Designing a nanobody against a DUF4926 domain-containing protein

Target, a DUF4926 domain-containing protein from an Actinomycetota bacterium: MLTMDYRMVDVLNADQLEENDLIGIAESIVKIISITPTKEGFVLIHEDEYGEKDVLEIFDDEQFELFILE

Starting nanobody, numbered sequentially rather than by an antibody scheme: QVQLQESGGGLVQAGGSLRLTCALSERIPNLVWMGWFRQPPGKEREFVASLVVSDGIIHYTDSVKGRFTISRDNAENTLYLQMNSLKTEDTAVYYCAALESLPPGVRRSYDYWGQGTQVTVSS

Modelled complex:
């Protein structure tokens, strides 16, 4: 039986995030689809494991767990 | 209190055009972002286009680039999506959304969503 496992590999500052990164948001892991700067941070478009897109504002002083899928 | 209402959807033949309008019932303080998502039949909601309020940076998903145009009229509290060269795969319920930046010390912005407007593109 094949399972999908996420492994946390780093903690990134908001300005270190890149498209296609898998990051922790609240209790979920999401893939970053786009990152757009604002005056105090960024707006992310992100995709959950089912492909559903959503939007979130993040701030310059925030940090995020970075994951890889094994 | 703030409500977003989409309009302008309908049935259109492939190659045609539609203009969607999203009206905000009142001004959102500290509005930072507005955008359009869509949900095709039997699929999850996907991103279409967005606009950052402060500097007007615009983003489109690849499948609509060159065909769709997002714009905003600040004076009328209105967001638009001009959809040209429509294809059957553009068939979806279209939602507008907006983000309000909350005061310092609040971790998450507050998001507003419309109820959606149906766009159906026939071949």
């Amino acid at each position: 039986m094949l399972t999908m496992d996420y492994r946390m590999v780093d903690v990134l500052n908001a300005d270190q995030l890149e498209e296609n990164d898998l990051i922790g948001i609240a209790e979920s892991i999401v893939k970053i689809i786009s990152i757009t700067p604002t005056k105090e941070g960024f707006v992310l478009i992100h995709e959950d494991e089912y492909g559903e897109k959503d939007v979130l504002e993040i701030f310059d002083d925030e940090q995020f767990e970075l994951f890889i899928l094994e | 209190q703030v409500q977003l209402q989409e309009s302008g959807g309908g049935l259109v033949q492939a190659g045609g055009s539609l203009r969607l309008t999203c009206a905000l019932s009142e001004r959102i303080p500290n509005l930072v972002w507005m955008g359009w998502f869509r949900q095709p039949p039997g699929k999850e909601r996907e991103f279409v286009a967005s606009l950052v309020v402060s500097d007007g940076i615009i983003h489109y998903t690849d499948s609509v680039k060159g065909r769709f145009t997002i714009s905003r009229d600040n004076a009328e509290n209105t967001l638009y999506l001009q959809m040209n060269s429509l294809k059957t795969e553009d068939t979806a319920v279209y939602y507008c959304a907006a983000l309000e930046s909350l005061p310092p010390g609040v971790r998450r912005s507050y998001d507003y969503w419309g109820q959606g407007t149906q766009v159906t593109v026939s071949s």

All structures and changes in binding described here are computed, not measured.

1. In the nanobody's CDR3, Leu99 rests on the target's Val55 and Leu56, and Arg107 forms a salt bridge with target Glu62. Would you rate L99D+R107Y as positive, negative or null for affinity? Prediction: Negative, most likely. No reliable bound arrangement emerges. Placing a charge against hydrophobic residues and removing a salt bridge could both contribute.

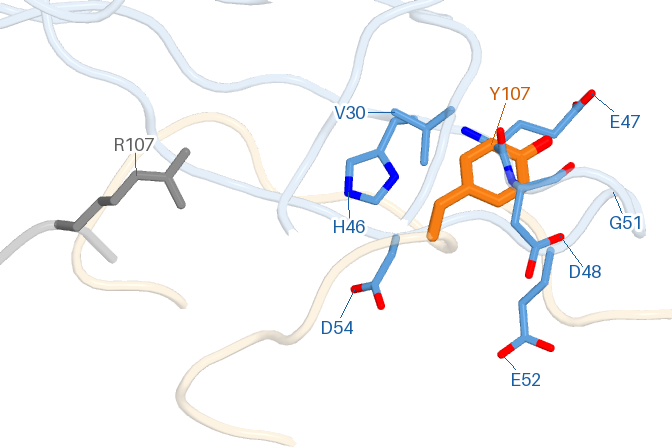
R107Y overlaid on the earlier pose near target His46, Glu52 and Asp54, with the old side chain gray, the new one orange and target residues blue. Dashes in these pictures mark polar contacts in a single prediction; the text follows the consensus of the predictions, so the two can differ.

2. Nanobody Leu99 and its CDR3 partner Arg108 both lie against target Leu56. Is the effect of L99W+R108Y positive, negative or null? Prediction: Negative. The complex cannot be modelled with confidence, perhaps because two bulky rings fit this patch poorly.

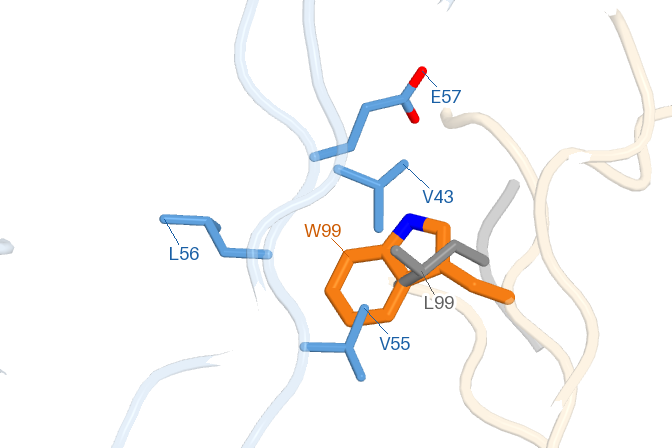
L99W with target Val43, Val55, Leu56 and Glu57.

3. At those same two positions, how does L99F+R108I fare against the current lead, still the starting design? Prediction: It fares worse, with no dependable pose. Both substitutions are hydrophobic, so greasiness alone seems insufficient beside target Leu56.

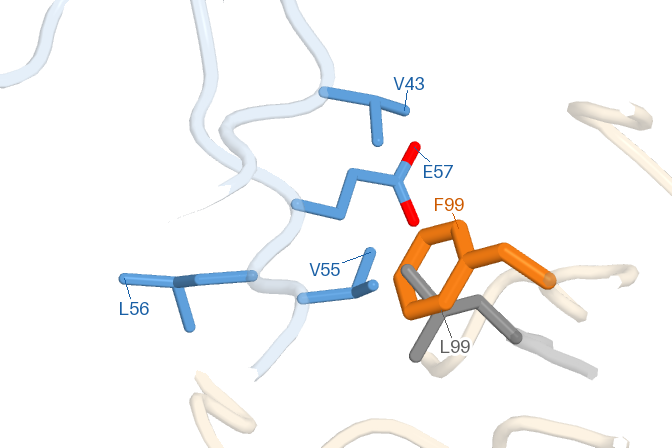
L99F with target Val43, Val55, Leu56 and Glu57.

4. Nanobody Ser54, in CDR2, grazes target Lys39, while Arg107 pairs with target Glu62. What would you expect from S54R+R107P? Prediction: Expect weaker binding. The placement becomes uncertain. Arginine may repel the lysine, while proline removes a charge and constrains CDR3.

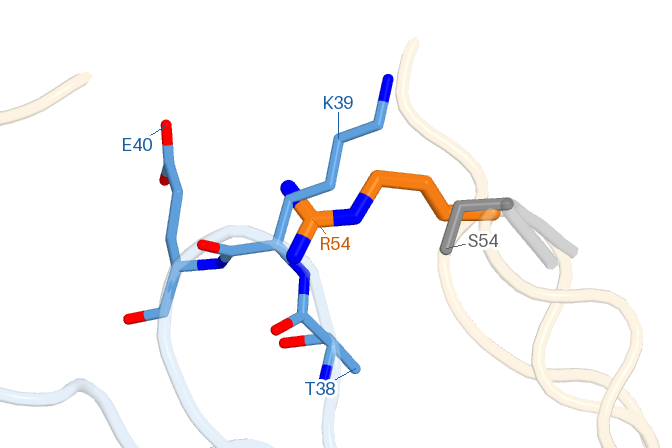
S54R overlaid on the earlier pose, with target Thr38, Lys39 and Glu40.

5. R107Q+S109V replaces that same arginine and a CDR3 serine that brushes target Glu57. What happens to binding? Prediction: It likely goes down, and no convincing complex forms. Glutamine cannot make a salt bridge, and valine offers a carboxylate no polar partner.

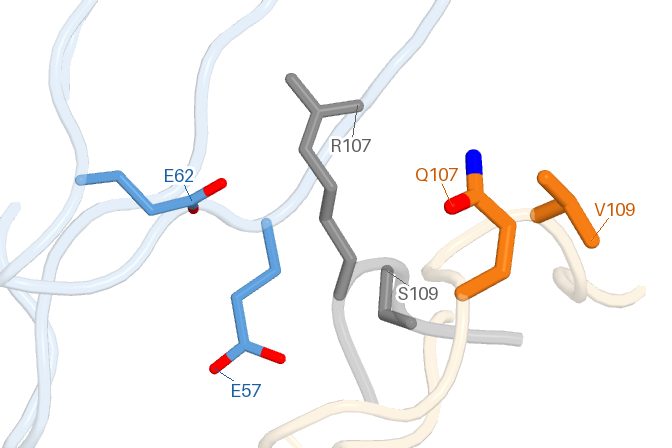
S109V and R107Q overlaid on the earlier pose, with target Glu57 and Glu62.

6. Nanobody Ile57, in CDR2, contacts target Thr36, and Ser101, in CDR3, hydrogen-bonds to target Glu57. Does I57M+S101D strengthen binding? Prediction: No, binding gets weaker. The pose is unresolved, possibly because aspartate puts a negative charge beside the glutamate.

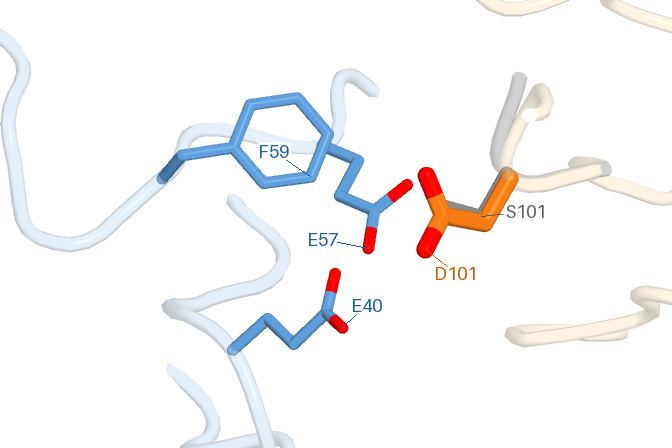
S101D overlaid on the earlier pose, with target Glu40, Glu57 and Phe59.

7. L99F+R107Q alters the leucine on target Val55 and Leu56 and the arginine paired with target Glu62. How would you rate it for affinity? Prediction: Negative, most likely, again without a trustworthy pose. Each substitution has appeared in another weaker candidate, but neither has been tried alone.

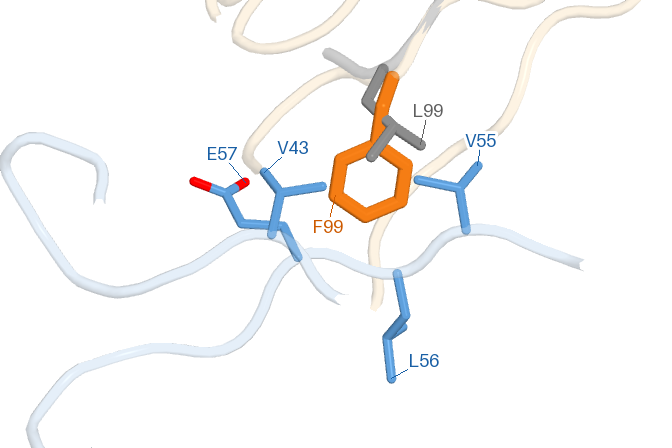
L99F overlaid on the earlier pose, with target Val43, Val55, Leu56 and Glu57.

8. Nanobody His59, in CDR2, lightly touches target Ser34 and Thr36, and Ser109 skims target Glu57. Is the effect of H59M+S109I positive, negative or null? Prediction: Negative. The nanobody finds no clear placement. Hydrophobic side chains may suit these polar neighbors poorly, though such faint original contacts explain little.

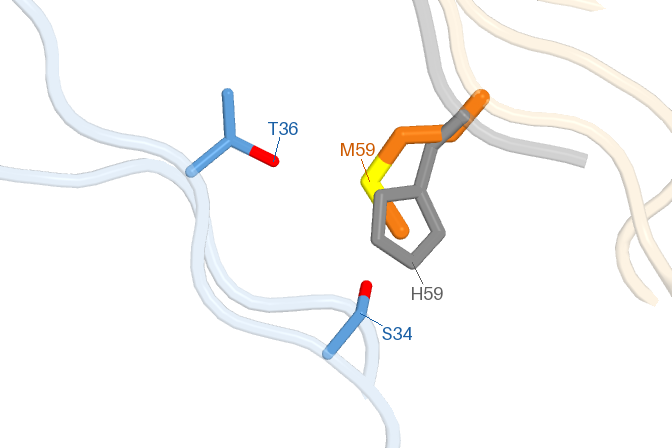
H59M with target Ser34 and Thr36.

9. Nanobody Val52, in CDR2, only just reaches target Thr36, Pro37 and Thr38, while Leu102, in CDR3, has no stable contact. How does V52I+L102S fare? Prediction: It fares better and becomes the current lead. Ile52 packs against target Thr36, Thr38 and Val43, suggesting that its extra carbon fills a gap. Ser102 makes no lasting contact, though it may help indirectly. Nanobody Leu99 also reaches target Val43, and Arg107 gains a salt bridge to target Asp61.

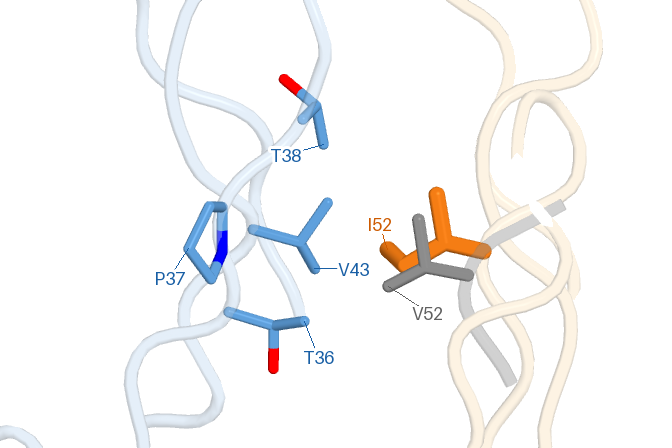
V52I with target Thr36, Pro37, Thr38 and Val43.

10. Nanobody Val32, in CDR1, grazes target Glu57, the residue to which Ser101 hydrogen-bonds. What would you expect from V32A+S101N? Prediction: Expect much weaker binding, with no reliable pose. Asparagine can donate hydrogen bonds but may not match serine's geometry, and alanine offers less surface for packing.

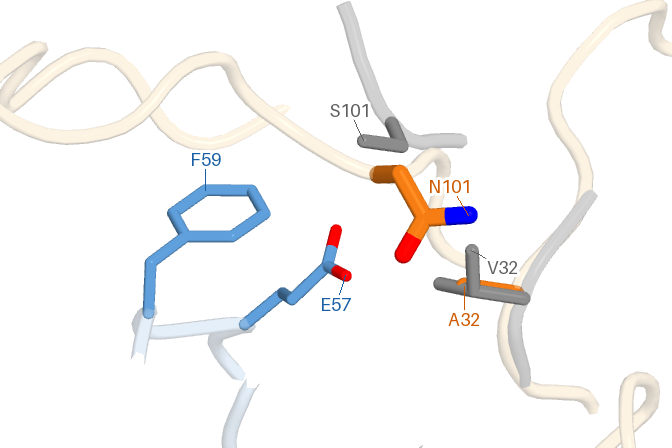
S101N and V32A overlaid on the earlier pose, with target Glu57 and Phe59.

11. Nanobody Ile57 now barely meets target Thr36, while Arg107 lies on target Phe59 and pairs with Asp61. What happens to binding with I57L+R107I? Prediction: It likely drops sharply, and the pose is uncertain. Losing the arginine's charge and reach seems the bigger disturbance, though the two substitutions cannot be separated.

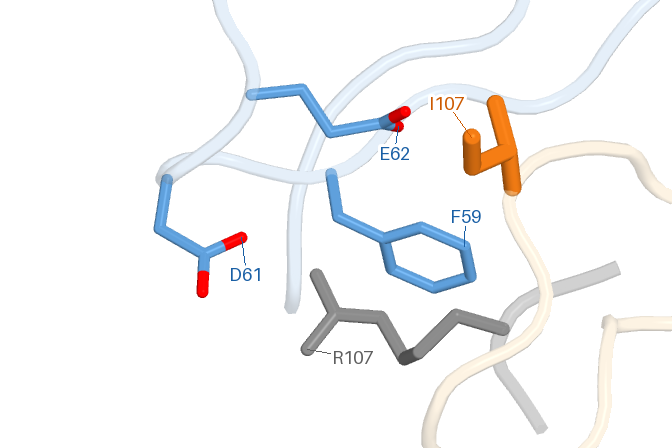
R107I overlaid on the earlier pose, with target Phe59, Asp61 and Glu62.

12. In CDR3, Gly105 has no regular target contact, and Asp111 sits near the like-charged target Asp54. Does G105S+D111P strengthen binding? Prediction: Yes, and this candidate becomes the current lead. Pro111 settles against target Val55, plausibly trading repulsion for hydrophobic contact, while Ser105 stays off the target. Nanobody Arg108 gains a salt bridge to target Glu62, although Leu99 leaves target Val43.

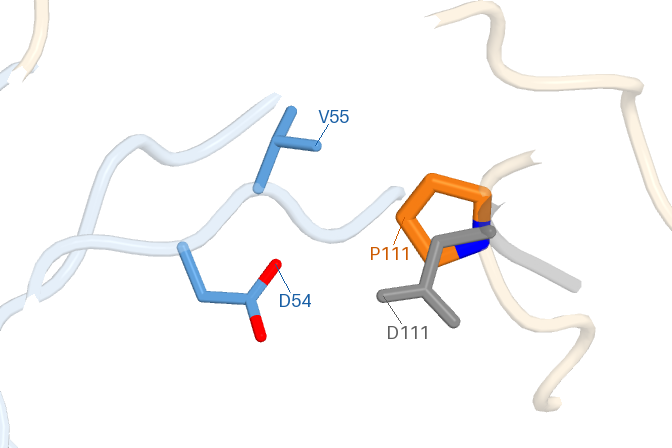
D111P with target Asp54 and Val55.

13. Neither Ile58 in CDR2 nor Tyr110 in CDR3 consistently touches the target. Would you rate I58T+Y110Q as positive, negative or null? Prediction: Strongly positive, most likely, and it becomes the current lead. Neither new residue makes steady contact either. Instead, nanobody Pro104 packs against target Phe59 and Arg108 hydrogen-bonds to the backbone of target Glu57, while Arg107 loses its bridge to target Asp61. CDR3 may be settling differently, but the contacts do not show why.

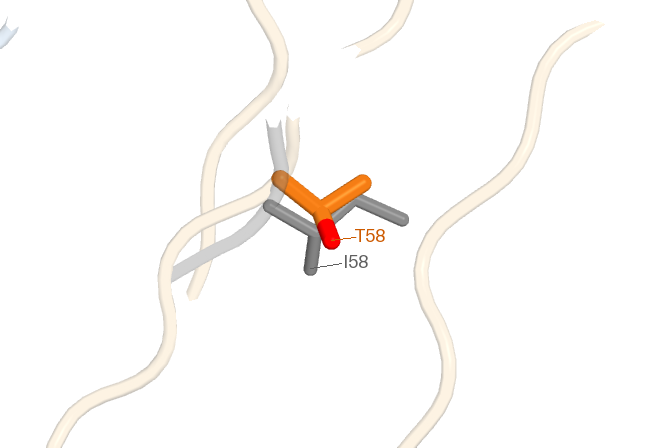
I58T, with no target residue close enough to draw.

14. Nanobody Ser102 now brushes target Glu57 and Phe59, and Arg108 holds the target's Glu57 backbone and Glu62. Is the effect of S102R+R108K positive, negative or null? Prediction: Strongly negative. Arg102 hydrogen-bonds to target Glu57, lies on Phe59 and takes over Glu62, while Lys108 rests on target Ala26. Among other shifts, the nanobody's framework residues Phe37 and Arg45 lose target Val55 and Asp54, respectively. The new loop contacts seem to come at the expense of the wider fit.

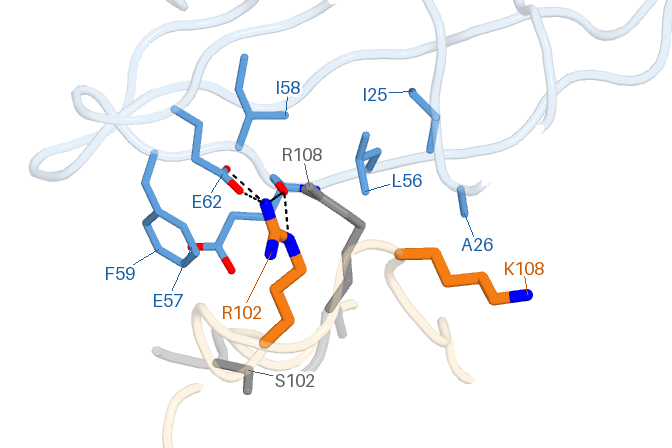
S102R and R108K with target Ala26, Glu57, Phe59 and Glu62.

15. In CDR3, Glu100 grazes target Glu57 and Ser101 hydrogen-bonds to it. How does E100L+S101A fare against the current lead? Prediction: It fares far worse. Both new residues only skim the glutamate. Nanobody Arg107 returns to target Phe59 and Asp61, while Pro104 loses Phe59 and Arg108 loses its hydrogen bond to the target backbone. The serine hydroxyl may help position the loop.

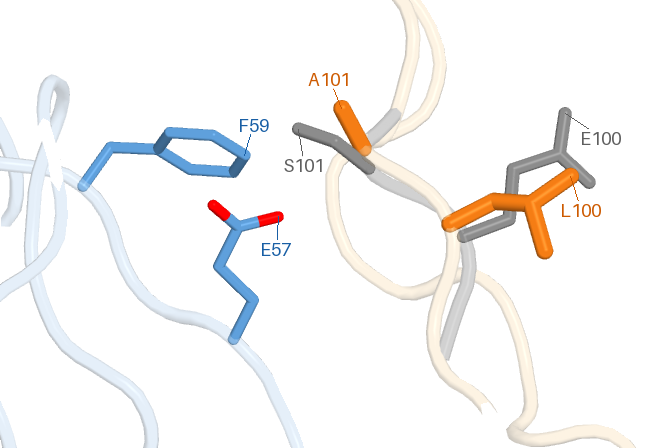
S101A and E100L with target Glu57 and Phe59.

16. Nanobody Leu99 now lies on target Leu56 and Glu57, with Ser101 bonded to the latter. What would you expect from L99I+S101D? Prediction: Expect much weaker binding. Ile99 shifts to target Val55 and Leu56, and Asp101 sits near target Glu40 and Glu57, probably exchanging a hydrogen bond for repulsion. Nanobody Ile52 also loses target Val43, and Pro104 loses target Phe59.

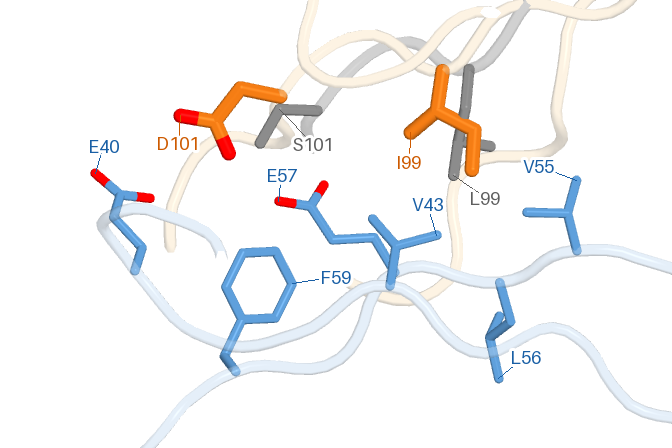
L99I and S101D with target Glu40, Val55, Leu56 and Glu57.

17. Nanobody Ile52 contacts target Thr36 and Val43, and Ser101 bonds to target Glu57. What happens to binding with I52V+S101E? Prediction: It likely falls a long way. Val52 touches target Thr36 and Thr38 but misses Val43, and Glu101 lies near the like-charged target Glu40. Nanobody Phe37 and Arg45 both lose target Asp54. Shorter reach and repulsion may each contribute.

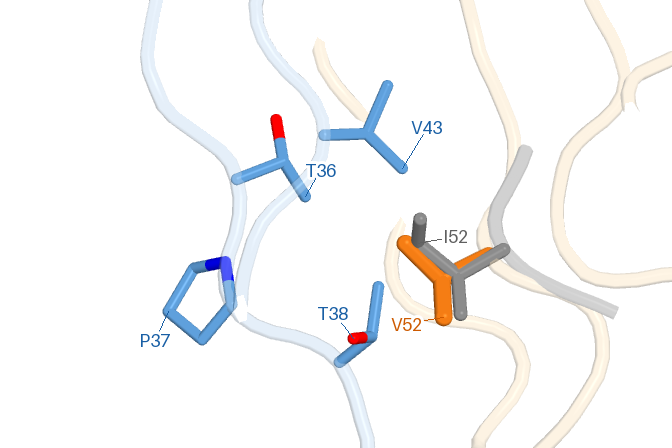
I52V with target Thr36, Pro37, Thr38 and Val43.

18. S101H+S102R replaces the serine bonded to target Glu57 and the neighboring serine that brushes Glu57 and Phe59. Does it strengthen binding? Prediction: No, binding gets much weaker. His101 hydrogen-bonds to target Glu40 and Glu57, and Arg102 pairs with Glu62. Yet both lie on target Phe59, which nanobody Pro104 loses, and Arg108 gives up its bond to the target backbone. The larger residues may displace a better loop arrangement.

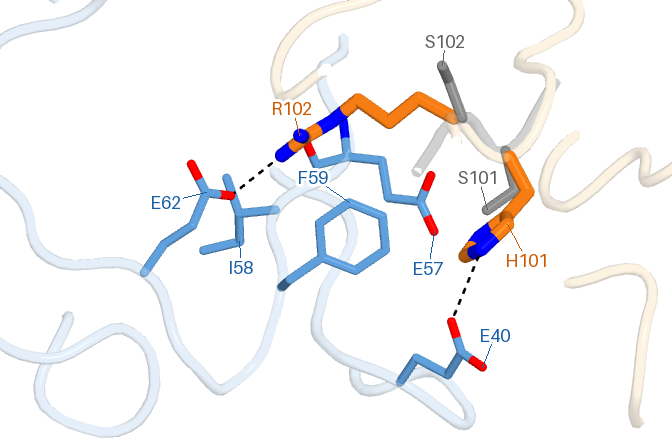
S101H and S102R with target Glu40, Glu57, Phe59 and Glu62.

19. Nanobody Trp33, in CDR1, covers target Val43 and Val55, while Arg108 engages the target's Glu57 backbone and Glu62. How would you rate W33I+R108M for affinity? Prediction: Strongly negative, most likely, with no credible pose. Isoleucine lacks tryptophan's broad surface, and methionine cannot reproduce arginine's polar bonds.

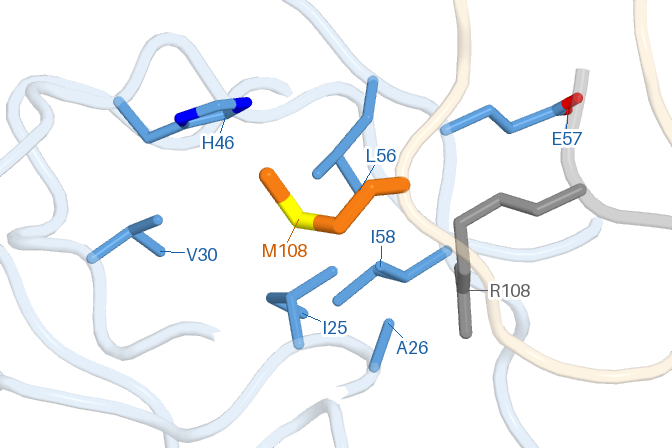
R108M overlaid on the earlier pose, with target Ala26, Leu56, Glu57 and Ile58.

The best design overall is candidate 13, carrying V52I+I58T+L102S+G105S+Y110Q+D111P. It has a confidently modelled interface and is predicted to bind far better than the starting nanobody.

Final sequence: QVQLQESGGGLVQAGGSLRLTCALSERIPNLVWMGWFRQPPGKEREFVASLIVSDGITHYTDSVKGRFTISRDNAENTLYLQMNSLKTEDTAVYYCAALESSPPSVRRSQPYWGQGTQVTVSS

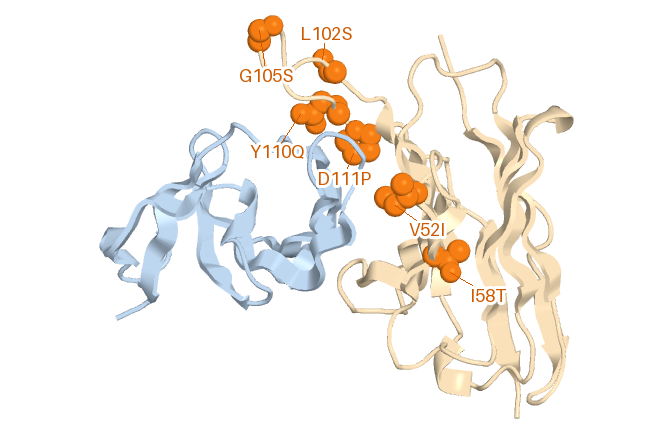
The final complex, with the target pale blue, the nanobody pale orange and side chains that differ from the start shown as orange spheres.

What does this target want from a binder? The predictions favor hydrophobic cover for its strands. Nanobody Trp33 covers target Val43 and Val55, Phe37 covers Lys53 to Val55, Phe47 meets Ile45, and Ile52 reaches Thr36 and Val43. In CDR3, Leu99 lies on target Leu56 and Glu57, Pro104 on Phe59 and Pro111 on Val55.

They also favor positive charges and hydrogen-bond donors facing the target's acidic residues and backbone. Nanobody Arg45 pairs with target Glu52 and Asp54 and bonds to the Lys53 backbone, Arg108 holds Glu62 and the Glu57 backbone, and the small Ser101 bonds to Glu57. Away from the interface, polar residues at nanobody positions 58 and 110 are favored as a pair.

The predictions argue against acidic residues at nanobody positions 101 and 111, aromatic bulk at 99, and arginine at 102, despite its extra contacts. Every candidate replacing Leu99, Ser101, Arg107 or Arg108 fares worse, although Arg107 has no steady contact in the final model. Because all substitutions come in pairs, these preferences for individual positions remain inferences.